Scientist: The target is a stress-response A/B barrel domain-containing protein, or one domain of it.
Target sequence: MNIYTIYAELAEGVKDKEFVEKITEYFNTLPQLHAFRITRMKLGFRSADLGEWRIDMEFKTMQDLDDAMDRVLYAKDTMQAHIGFAKLVDADSLDHFLYRDWPDEV
Starting antibody Fv, each chain numbered sequentially from its first residue: VH: QVQLVQSGAEMKKPGASVKVSCKASGYDFTDHDIHWVRQAPGQGLEWMGWIDPDSGNTNYAQKFQDWVTMTRDTSINTAYMELRLRSDDTAVYYCARALYLFNHESLGDWGQGTLVTVSS VL: DIQMTQSPSFLSASVGDRVTITCRASQGRSNFLAWYQQKPGKAPKLLIYALFFLQRGVPSRFGGSGSGTEFTLTISSLQPEDFATYYCQQYRNGLLTFGPGTKVEIK

The predicted pose of the binder on its target:
Amino acid sequence: MNIYTIYAELAEGVKDKEFVEKITEYFNTLPQLHAFRITRMKLGFRSADLGEWRIDMEFKTMQDLDDAMDRVLYAKDTMQAHIGFAKLVDADSLDHFLYRDWPDEV
Amino acid sequence: QVQLVQSGAEMKKPGASVKVSCKASGYDFTDHDIHWVRQAPGQGLEWMGWIDPDSGNTNYAQKFQDWVTMTRDTSINTAYMELRLRSDDTAVYYCARALYLFNHESLGDWGQGTLVTVSS
Amino acid sequence: DIQMTQSPSFLSASVGDRVTITCRASQGRSNFLAWYQQKPGKAPKLLIYALFFLQRGVPSRFGGSGSGTEFTLTISSLQPEDFATYYCQQYRNGLLTFGPGTKVEIK
């Protein structure tokens, strides 16, 4: 499994429910998306300046991930849904990572 | 197929203005910002600014703030960059279409470039 | 006001070499960096967007990575068509900034 993870803070005044609704609309435009998980930081040492919200997006193959990102760039429905949730996020807080399962596939 | 087709080469004197056009096709013109980027001979890329074709809103690099005007005509899918020329403004001027991800932009499609030569 | 540097400014390499180009930004909170290839007399071509995603039609020998304020472009096996100038680019607060470029030449 390939896991594209973003960390973010919400923009000032944005409600949790509004963000979750908008990002779920975005997920629904991605046929390549296998699964997703939305979590919030509960406890932690603040030595890493990561956003409170963690969004994991799972893709079976790297091609599925590439195709999904291509839809963000070029497909009108995905572009508009992406803008819809991205405007609710503090853009300066965004970090993103690509994870792979352990152990590595053989 | 996305295309950005720019107007032809120009030769100008210092103090004149130049207006470069960039005609877009193959996508919904109002969905993407248009950036203008120039490159002096033998030099690197220099960002000038962008225009949002939907609203007409612009954002200019500080260096160009009082010298450049970016406009568009949505009826003909065309962006314009007008620059009040100085002797050091000889460059190739590019338009480029922005691609948007998480409030960040990269320049995915580029015009062929327009050479503007400023001679005294 | 983001300032970008690239190293090396020039790189001489042979076909088949692994090539690494480094870009550094003065501020490193956002890591959404793009890479461009430019050949003489041609417009730049987007290679990599958002740090590590390949643009349409870009060969898989190109890869991007980075963290904080340091970012790398890697070409795993240099091909004849890869001799060009490479630029990094950051976008922050509505402002787009290019690095000064790295020219890759045939050895």
Both the structures and the binding outcomes here are computed from modelled interfaces, not measured.

Scientist: The first step is L:A50Y, in CDR-L2. Is this variant a weaker or stronger partner for the target?

Colleague: Weaker, by prediction, so L:A50 stays. The alanine only grazes target H96, on a strand. The tyrosine packs against H96 and hydrogen-bonds to it, but L:F32 loses its own packing there. The larger side chain may be taking space that L:F32 was using, so the new contact comes at a neighbor's expense.

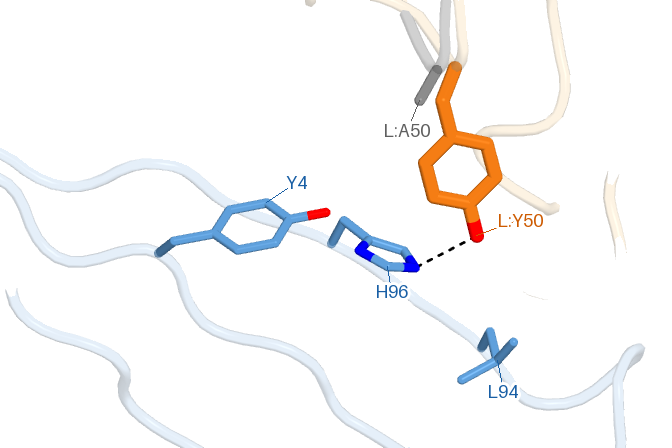
L:A50Y near target Y4, L94 and H96, with the old side chain in gray, the new one in orange and the target's residues in blue. Dashes in these pictures mark polar contacts in a single prediction; the description keeps to bonds found in a majority of the models.

Scientist: Next, L:F52A, also in CDR-L2. Is binding gained or reduced?

Colleague: Reduced, the model predicts, and L:F52 is kept. That phenylalanine packs on target Y4, H96 and L98, all on strands. Alanine makes no lasting contact with the target, and although H:F102 picks up packing on H96, the exchange looks poor. The likely reason is size: alanine is too small to fill the space the ring occupied.

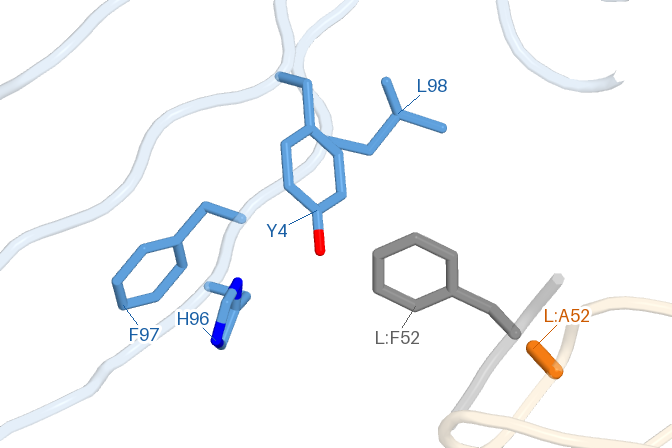
L:F52A beside target Y4, H96, F97 and L98.

Scientist: Quick question: does H:L99P, in CDR-H3, make the binder bind the target better?

Colleague: No, it is predicted to bind much worse, and the working design is unchanged. H:L99 packs on target L73 and Y74, on a helix. The model can't place the proline reliably, so its contacts can't be read. Proline is a rigid residue that may not suit this loop, but that is only an inference.

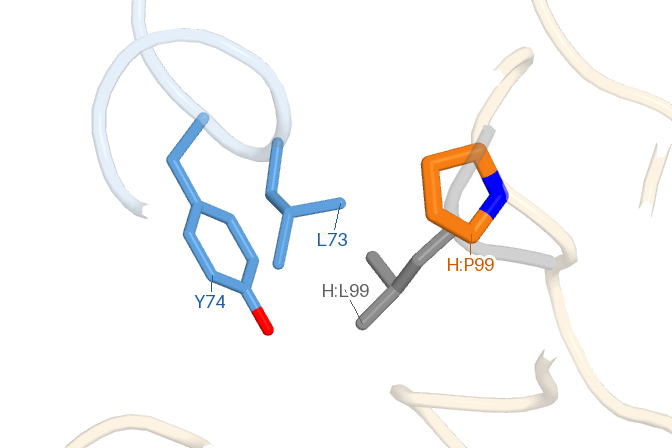
H:L99P near target L73 and Y74.

Scientist: This step pairs L:S30D, in CDR-L1, with L:F52A. Weaker or stronger partner?

Colleague: Weaker, according to the prediction; neither replacement is kept. L:S30 barely reaches target L94, and the aspartate has no steady contact at all. At L:52 the packing on Y4, H96 and L98 disappears again. H:F102 gains H96 and H:N103 gains L94, while L:R56 no longer packs on D70. L:F52A alone was also predicted to be weaker, so the loss of the ring probably contributes here; what L:S30D adds is unclear.

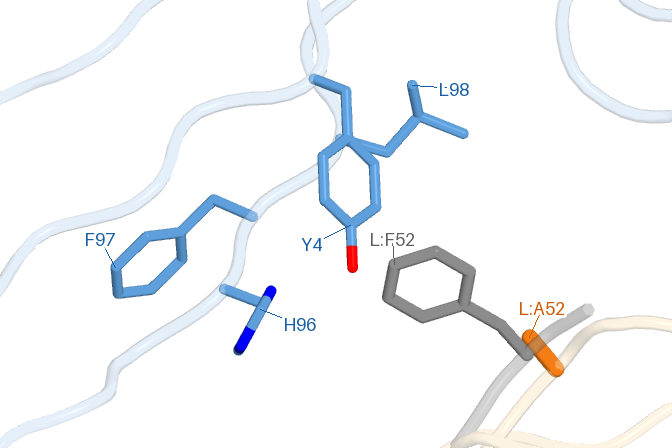
L:F52A beside target Y4, H96, F97 and L98, from the step that also carries L:S30D.

Scientist: Now L:S30W and L:A50P together. Is binding gained or reduced?

Colleague: Strongly reduced, the model predicts, so both original residues remain. Neither new side chain finds a steady target contact. L:F52 loses its packing on target Y4, H96 and L98, and L:L51 reaches Y4 and H96 instead, while H:F102 also gains H96. The disturbed L:F52 packing may explain the drop, but the pair can't show which replacement causes it.

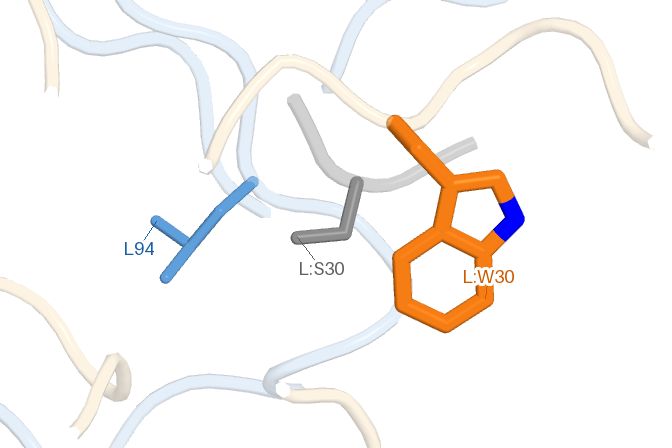
L:S30W near target L94.

Scientist: Quick question: does H:F102I, in CDR-H3, improve binding?

Colleague: No, predicted binding stays about the same, and H:F102 is retained. The phenylalanine packs on target Y4, I6, H82, F85 and L94, and its backbone hydrogen-bonds to H82. Isoleucine keeps that backbone bond and the L94 packing only. H:R97 gains packing on Y74, while H:N103 loses A86. So many lost contacts would suggest a penalty, and the contacts don't explain why none is predicted.

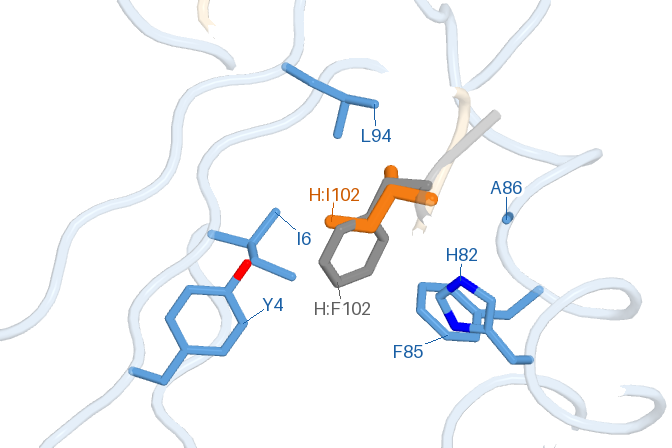
H:F102I near target Y4, I6, H82, F85, A86 and L94.

Scientist: The next step changes two CDR-L2 residues, L:F52E and L:R56I. Weaker or stronger partner?

Colleague: Much weaker, it is predicted, and neither is carried forward. L:F52 packs on target Y4, H96 and L98, while L:R56 forms a salt bridge with D70 and packs on D70 and Y74. The model places neither new side chain with confidence. One plausible reading is that both swaps are mismatched in polarity or charge: an acid replaces a ring among mostly nonpolar neighbors, and isoleucine can't pair with D70. Their shares can't be separated.

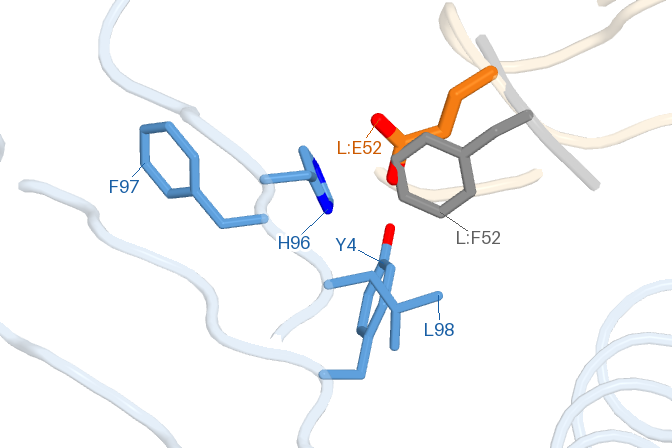
L:F52E beside target Y4, H96, F97 and L98.

Scientist: Then H:F102H with H:N103D, both in CDR-H3. Is binding gained or reduced?

Colleague: Greatly reduced, by prediction, so the working design keeps H:F102 and H:N103. The histidine hydrogen-bonds to target Y4 and H82, packs on I6, H82 and H96, and keeps its backbone bond to H82, but it loses packing on F85 and L94. H:N103 hydrogen-bonds to the backbone of A86 and packs on A86 and A91; aspartate keeps only A91. Losing nonpolar packing and the A86 bond may outweigh the new polar contacts, with the blame undivided.

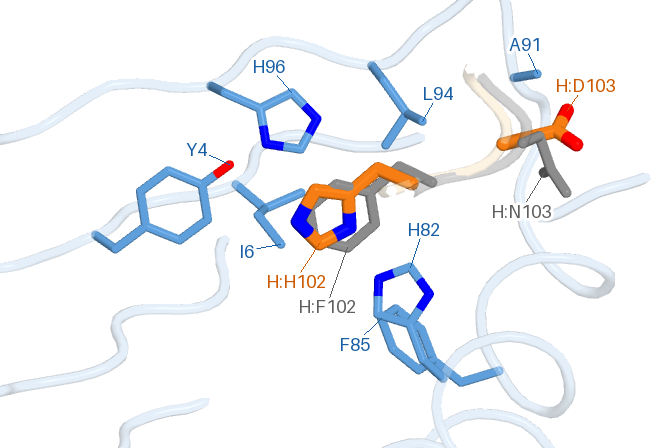
H:F102H and H:N103D near target Y4, I6, H82, F85, A91, L94 and H96.

Scientist: Quick question: do H:L99Y and L:Y49H, the latter in the light-chain framework, make the binder bind better together?

Colleague: No, the pair is predicted to bind much worse and is dropped. H:Y99 still packs on target L73 and Y74, and even adds a hydrogen bond to Y74. L:Y49 packs on M69 and L73, whereas the histidine just brushes L73. Elsewhere H:N103 gains L94, L:F52 loses H96 and L:R56 loses its packing on D70. The weaker packing at L:49 may matter, but the contacts don't account for so large a drop.

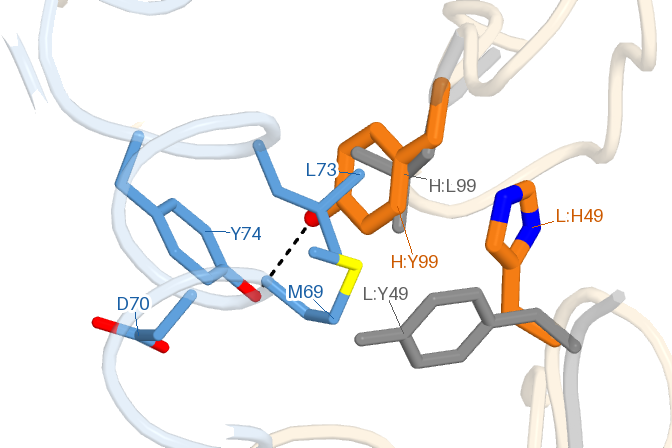
H:L99Y and L:Y49H near target M69, D70, L73 and Y74.

Scientist: L:Q55H in CDR-L2 is next, on its own. Weaker or stronger partner?

Colleague: Stronger, the prediction says, and L:H55 joins the working design. Glutamine hydrogen-bonds to target Y74, on a helix; histidine keeps that bond and also packs on Y74. An aromatic ring that can still hydrogen-bond plausibly suits a tyrosine. L:N31 gains hydrogen bonds to D95 and to the backbone of L94. On the other side, H:L101 loses V72, H:N103 loses its A86 packing and L:R29 loses its bond to the backbone of D49.

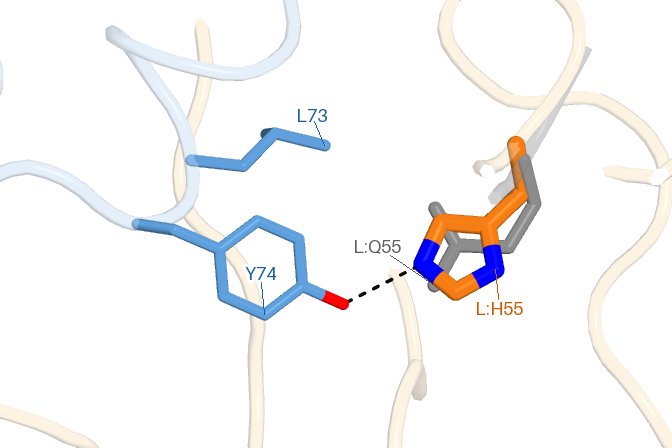
L:Q55H near target L73 and Y74.

Scientist: From that new working design, H:L101F and H:F102L come together in CDR-H3. Is binding gained or reduced?

Colleague: Gained, by prediction, and both are carried forward. H:L101 packs only on target M69, while phenylalanine there reaches Y4, M69, V72 and H82. H:L102 keeps the packing on I6, H82, F85 and L94, though not the backbone bond to H82. Nearby, H:Y100 gains M79, H:N103 regains A86 and L:R29 regains the D49 backbone bond. The larger ring at H:101 may help by covering more nonpolar surface, but the two weren't tested apart.

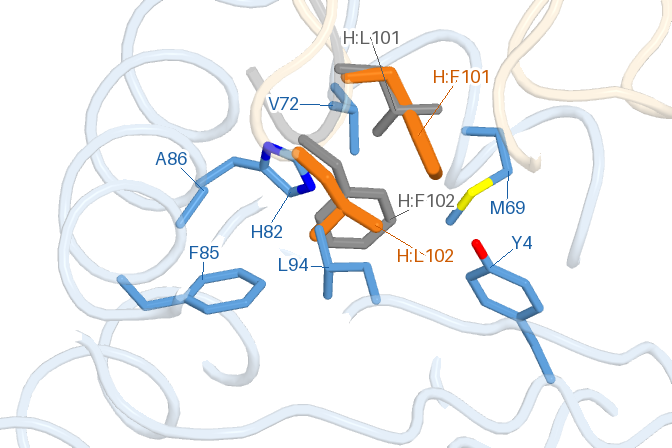
H:L101F and H:F102L near target Y4, M69, V72, H82, F85, A86 and L94.

Scientist: Quick question: does H:L102K make the binder bind better?

Colleague: No, it is predicted to bind far worse, so H:L102 stays. Leucine packs on target I6, H82, F85 and L94; lysine holds no steady contact. H:Y100 gains V72 and H:F101 gains I83, but H:D31 loses both its salt bridge with K76 and its packing on M79, and H:L99 loses Y74. A charged side chain is probably a poor fit for this largely nonpolar pocket.

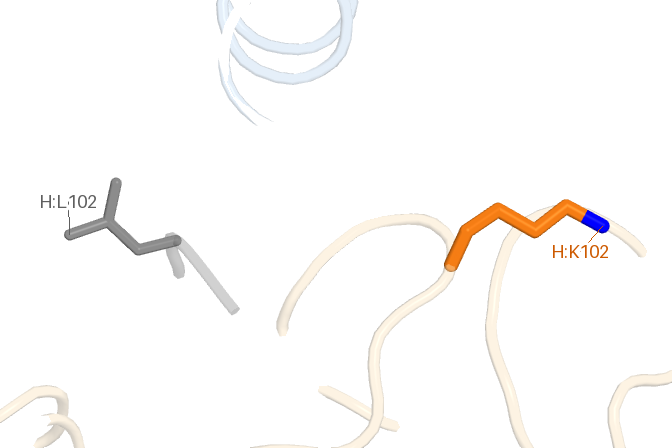
H:L102K with the old binder laid onto the new pose; no target residue is close enough to be drawn.

Scientist: Now H:F101L and H:L102N. Weaker or stronger partner?

Colleague: Much weaker, the model predicts, and neither is adopted. At H:101, packing shrinks from target Y4, M69, V72 and H82 to V72 alone. At H:102, asparagine hydrogen-bonds to Y4 and its backbone bonds to H82, but the packing on I6, H82, F85 and L94 is gone. H:Y100 also loses M79, and L:H55 loses its packing on Y74. Lost nonpolar packing is the likely theme, though the two effects are combined.

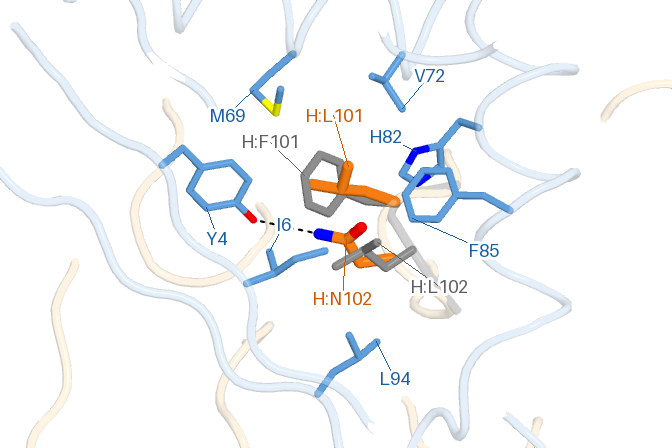
H:F101L and H:L102N near target Y4, I6, M69, V72, H82, F85 and L94.

Scientist: The next pair is H:Y100S, in CDR-H3, and L:F52Y. Is binding gained or reduced?

Colleague: Sharply reduced, by prediction; the working design doesn't change. H:Y100 packs on target M79 and I83, and L:F52 on Y4, H96, F97 and L98. The model gives neither new residue a dependable position, so the contacts can't explain the result. Serine is much smaller than tyrosine, which may cost packing, but L:F52Y could be responsible too.

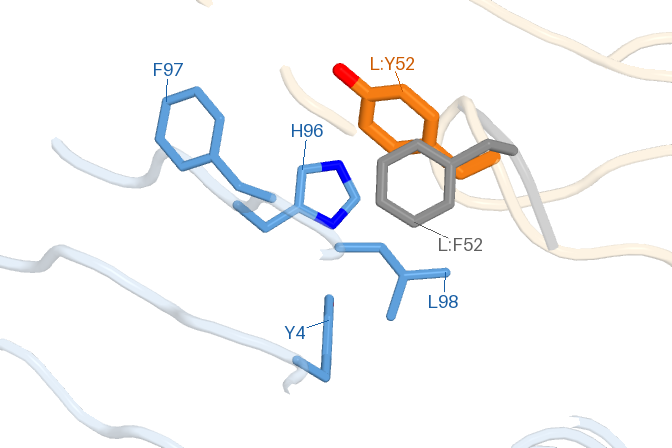
L:F52Y near target Y4, H96, F97 and L98, with the variant laid onto the earlier design's pose.

Scientist: Quick question: do L:F32V, in CDR-L1, and L:R92L, in CDR-L3, improve binding together?

Colleague: No, the prediction is worse binding, and both original residues stay. L:F32 packs on target L94 and H96; valine only skims H96. L:R92 has a salt bridge with D92, and leucine, lacking charge, can't replace it. H:Y100 trades M79 for H82, H:F101 gains L73, and H:L102 gains a backbone bond to H82 but loses F85. L:R29 again loses its D49 backbone bond. Less packing and a lost charge pair both fit the result, in unknown proportions.

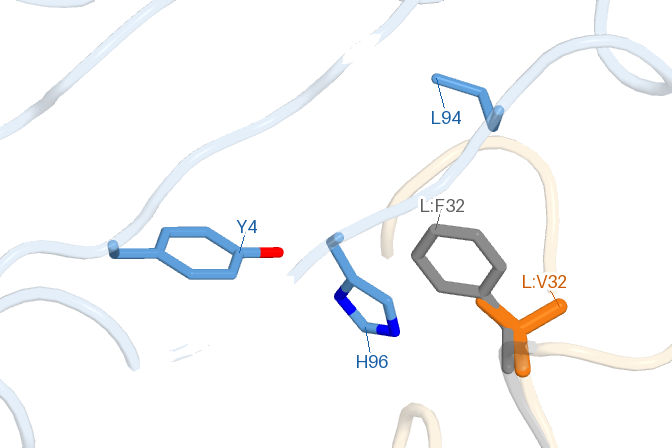
L:F32V near target Y4, L94 and H96.

Scientist: H:S106Q, in CDR-H3, and L:N31K, in CDR-L1, come next. Weaker or stronger partner?

Colleague: Stronger, it is predicted, and both enter the working design. L:N31 hydrogen-bonds to target D95 and to the backbone of L94. Lysine instead forms a salt bridge with D95 and packs on it, keeping its own backbone bond to H96. H:S106 has no steady contact, and glutamine merely touches L73. H:Y100 gains H82 and A86 but loses M79, H:F101 gains L73, H:D31 loses M79 and L:R29 loses the D49 backbone bond. Opposite charges at L:31 and D95 are a reasonable explanation, but the pair leaves H:S106Q's share open.

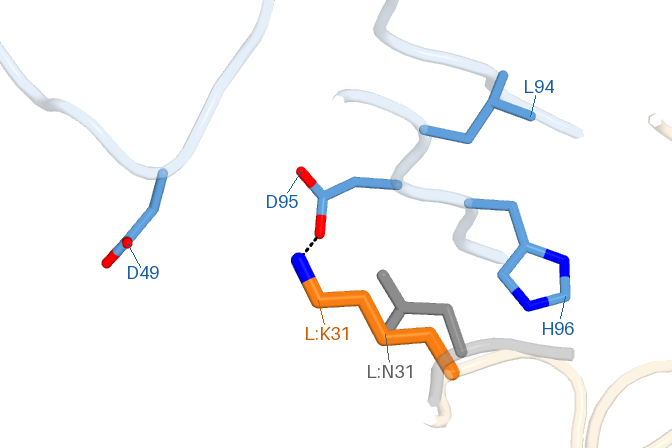
L:N31K near target D49, L94, D95 and H96.

Scientist: The last step is H:L99F with L:F32S. Is binding gained or reduced?

Colleague: Reduced, the model predicts, so neither is kept. H:F99 packs on target L73 and Y74 just as leucine does. L:S32 has no steady contact, where L:F32 packs on L94 and H96. H:D31 gains M79 and H:F101 loses L73. The missing ring at L:32 may be the main cost, though H:L99F isn't cleared by this pairing.

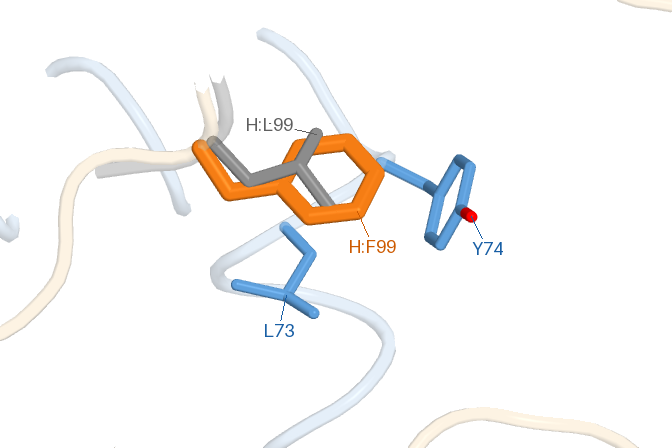
H:L99F near target L73 and Y74.

Scientist: Which design is best overall, then?

Colleague: The one carrying L:Q55H, H:L101F, H:F102L, H:S106Q and L:N31K. It is predicted to bind far more strongly than the start, with a confidently modelled interface.
Final design: VH: QVQLVQSGAEMKKPGASVKVSCKASGYDFTDHDIHWVRQAPGQGLEWMGWIDPDSGNTNYAQKFQDWVTMTRDTSINTAYMELRLRSDDTAVYYCARALYFLNHEQLGDWGQGTLVTVSS VL: DIQMTQSPSFLSASVGDRVTITCRASQGRSKFLAWYQQKPGKAPKLLIYALFFLHRGVPSRFGGSGSGTEFTLTISSLQPEDFATYYCQQYRNGLLTFGPGTKVEIK

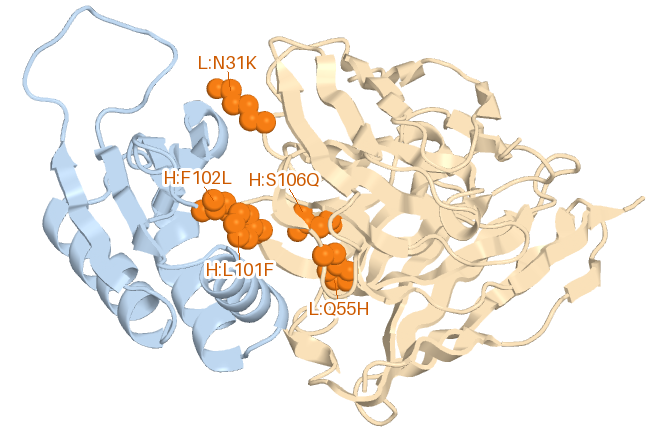
The whole final complex, with the target in pale blue, the binder in pale orange, and the side chains that differ from the start as orange spheres.

Scientist: What does this target want from a binder?

Colleague: The predictions favor a nonpolar CDR-H3 center. H:102 tolerates phenylalanine, isoleucine or leucine facing target I6, H82 and F85, while lysine alone is strongly disfavored, and histidine and asparagine fare badly in pairs. Phenylalanine at H:101 looks useful across Y4, M69, V72 and H82, though it was never isolated. Leucine is the best choice tried at H:99; proline is clearly unfavorable, while tyrosine and phenylalanine were tested only alongside other changes.

On the light chain, the predictions favor phenylalanine at L:52 against the strand residues Y4, H96 and L98, and a small residue at L:50. Phenylalanine at L:32 also seems worth keeping, with less certainty. Histidine at L:55 suits Y74, the clearest single gain. Lysine at L:31 probably suits acidic D95, and L:R56 and L:R92 offer matching charges to D70 and D92, as H:D28 and H:D31 do to K76, though none of these pairs was tested alone. What to avoid is trimming the rings that pack, putting charge into the nonpolar center, or counting a new contact as a gain before checking what its neighbors lose.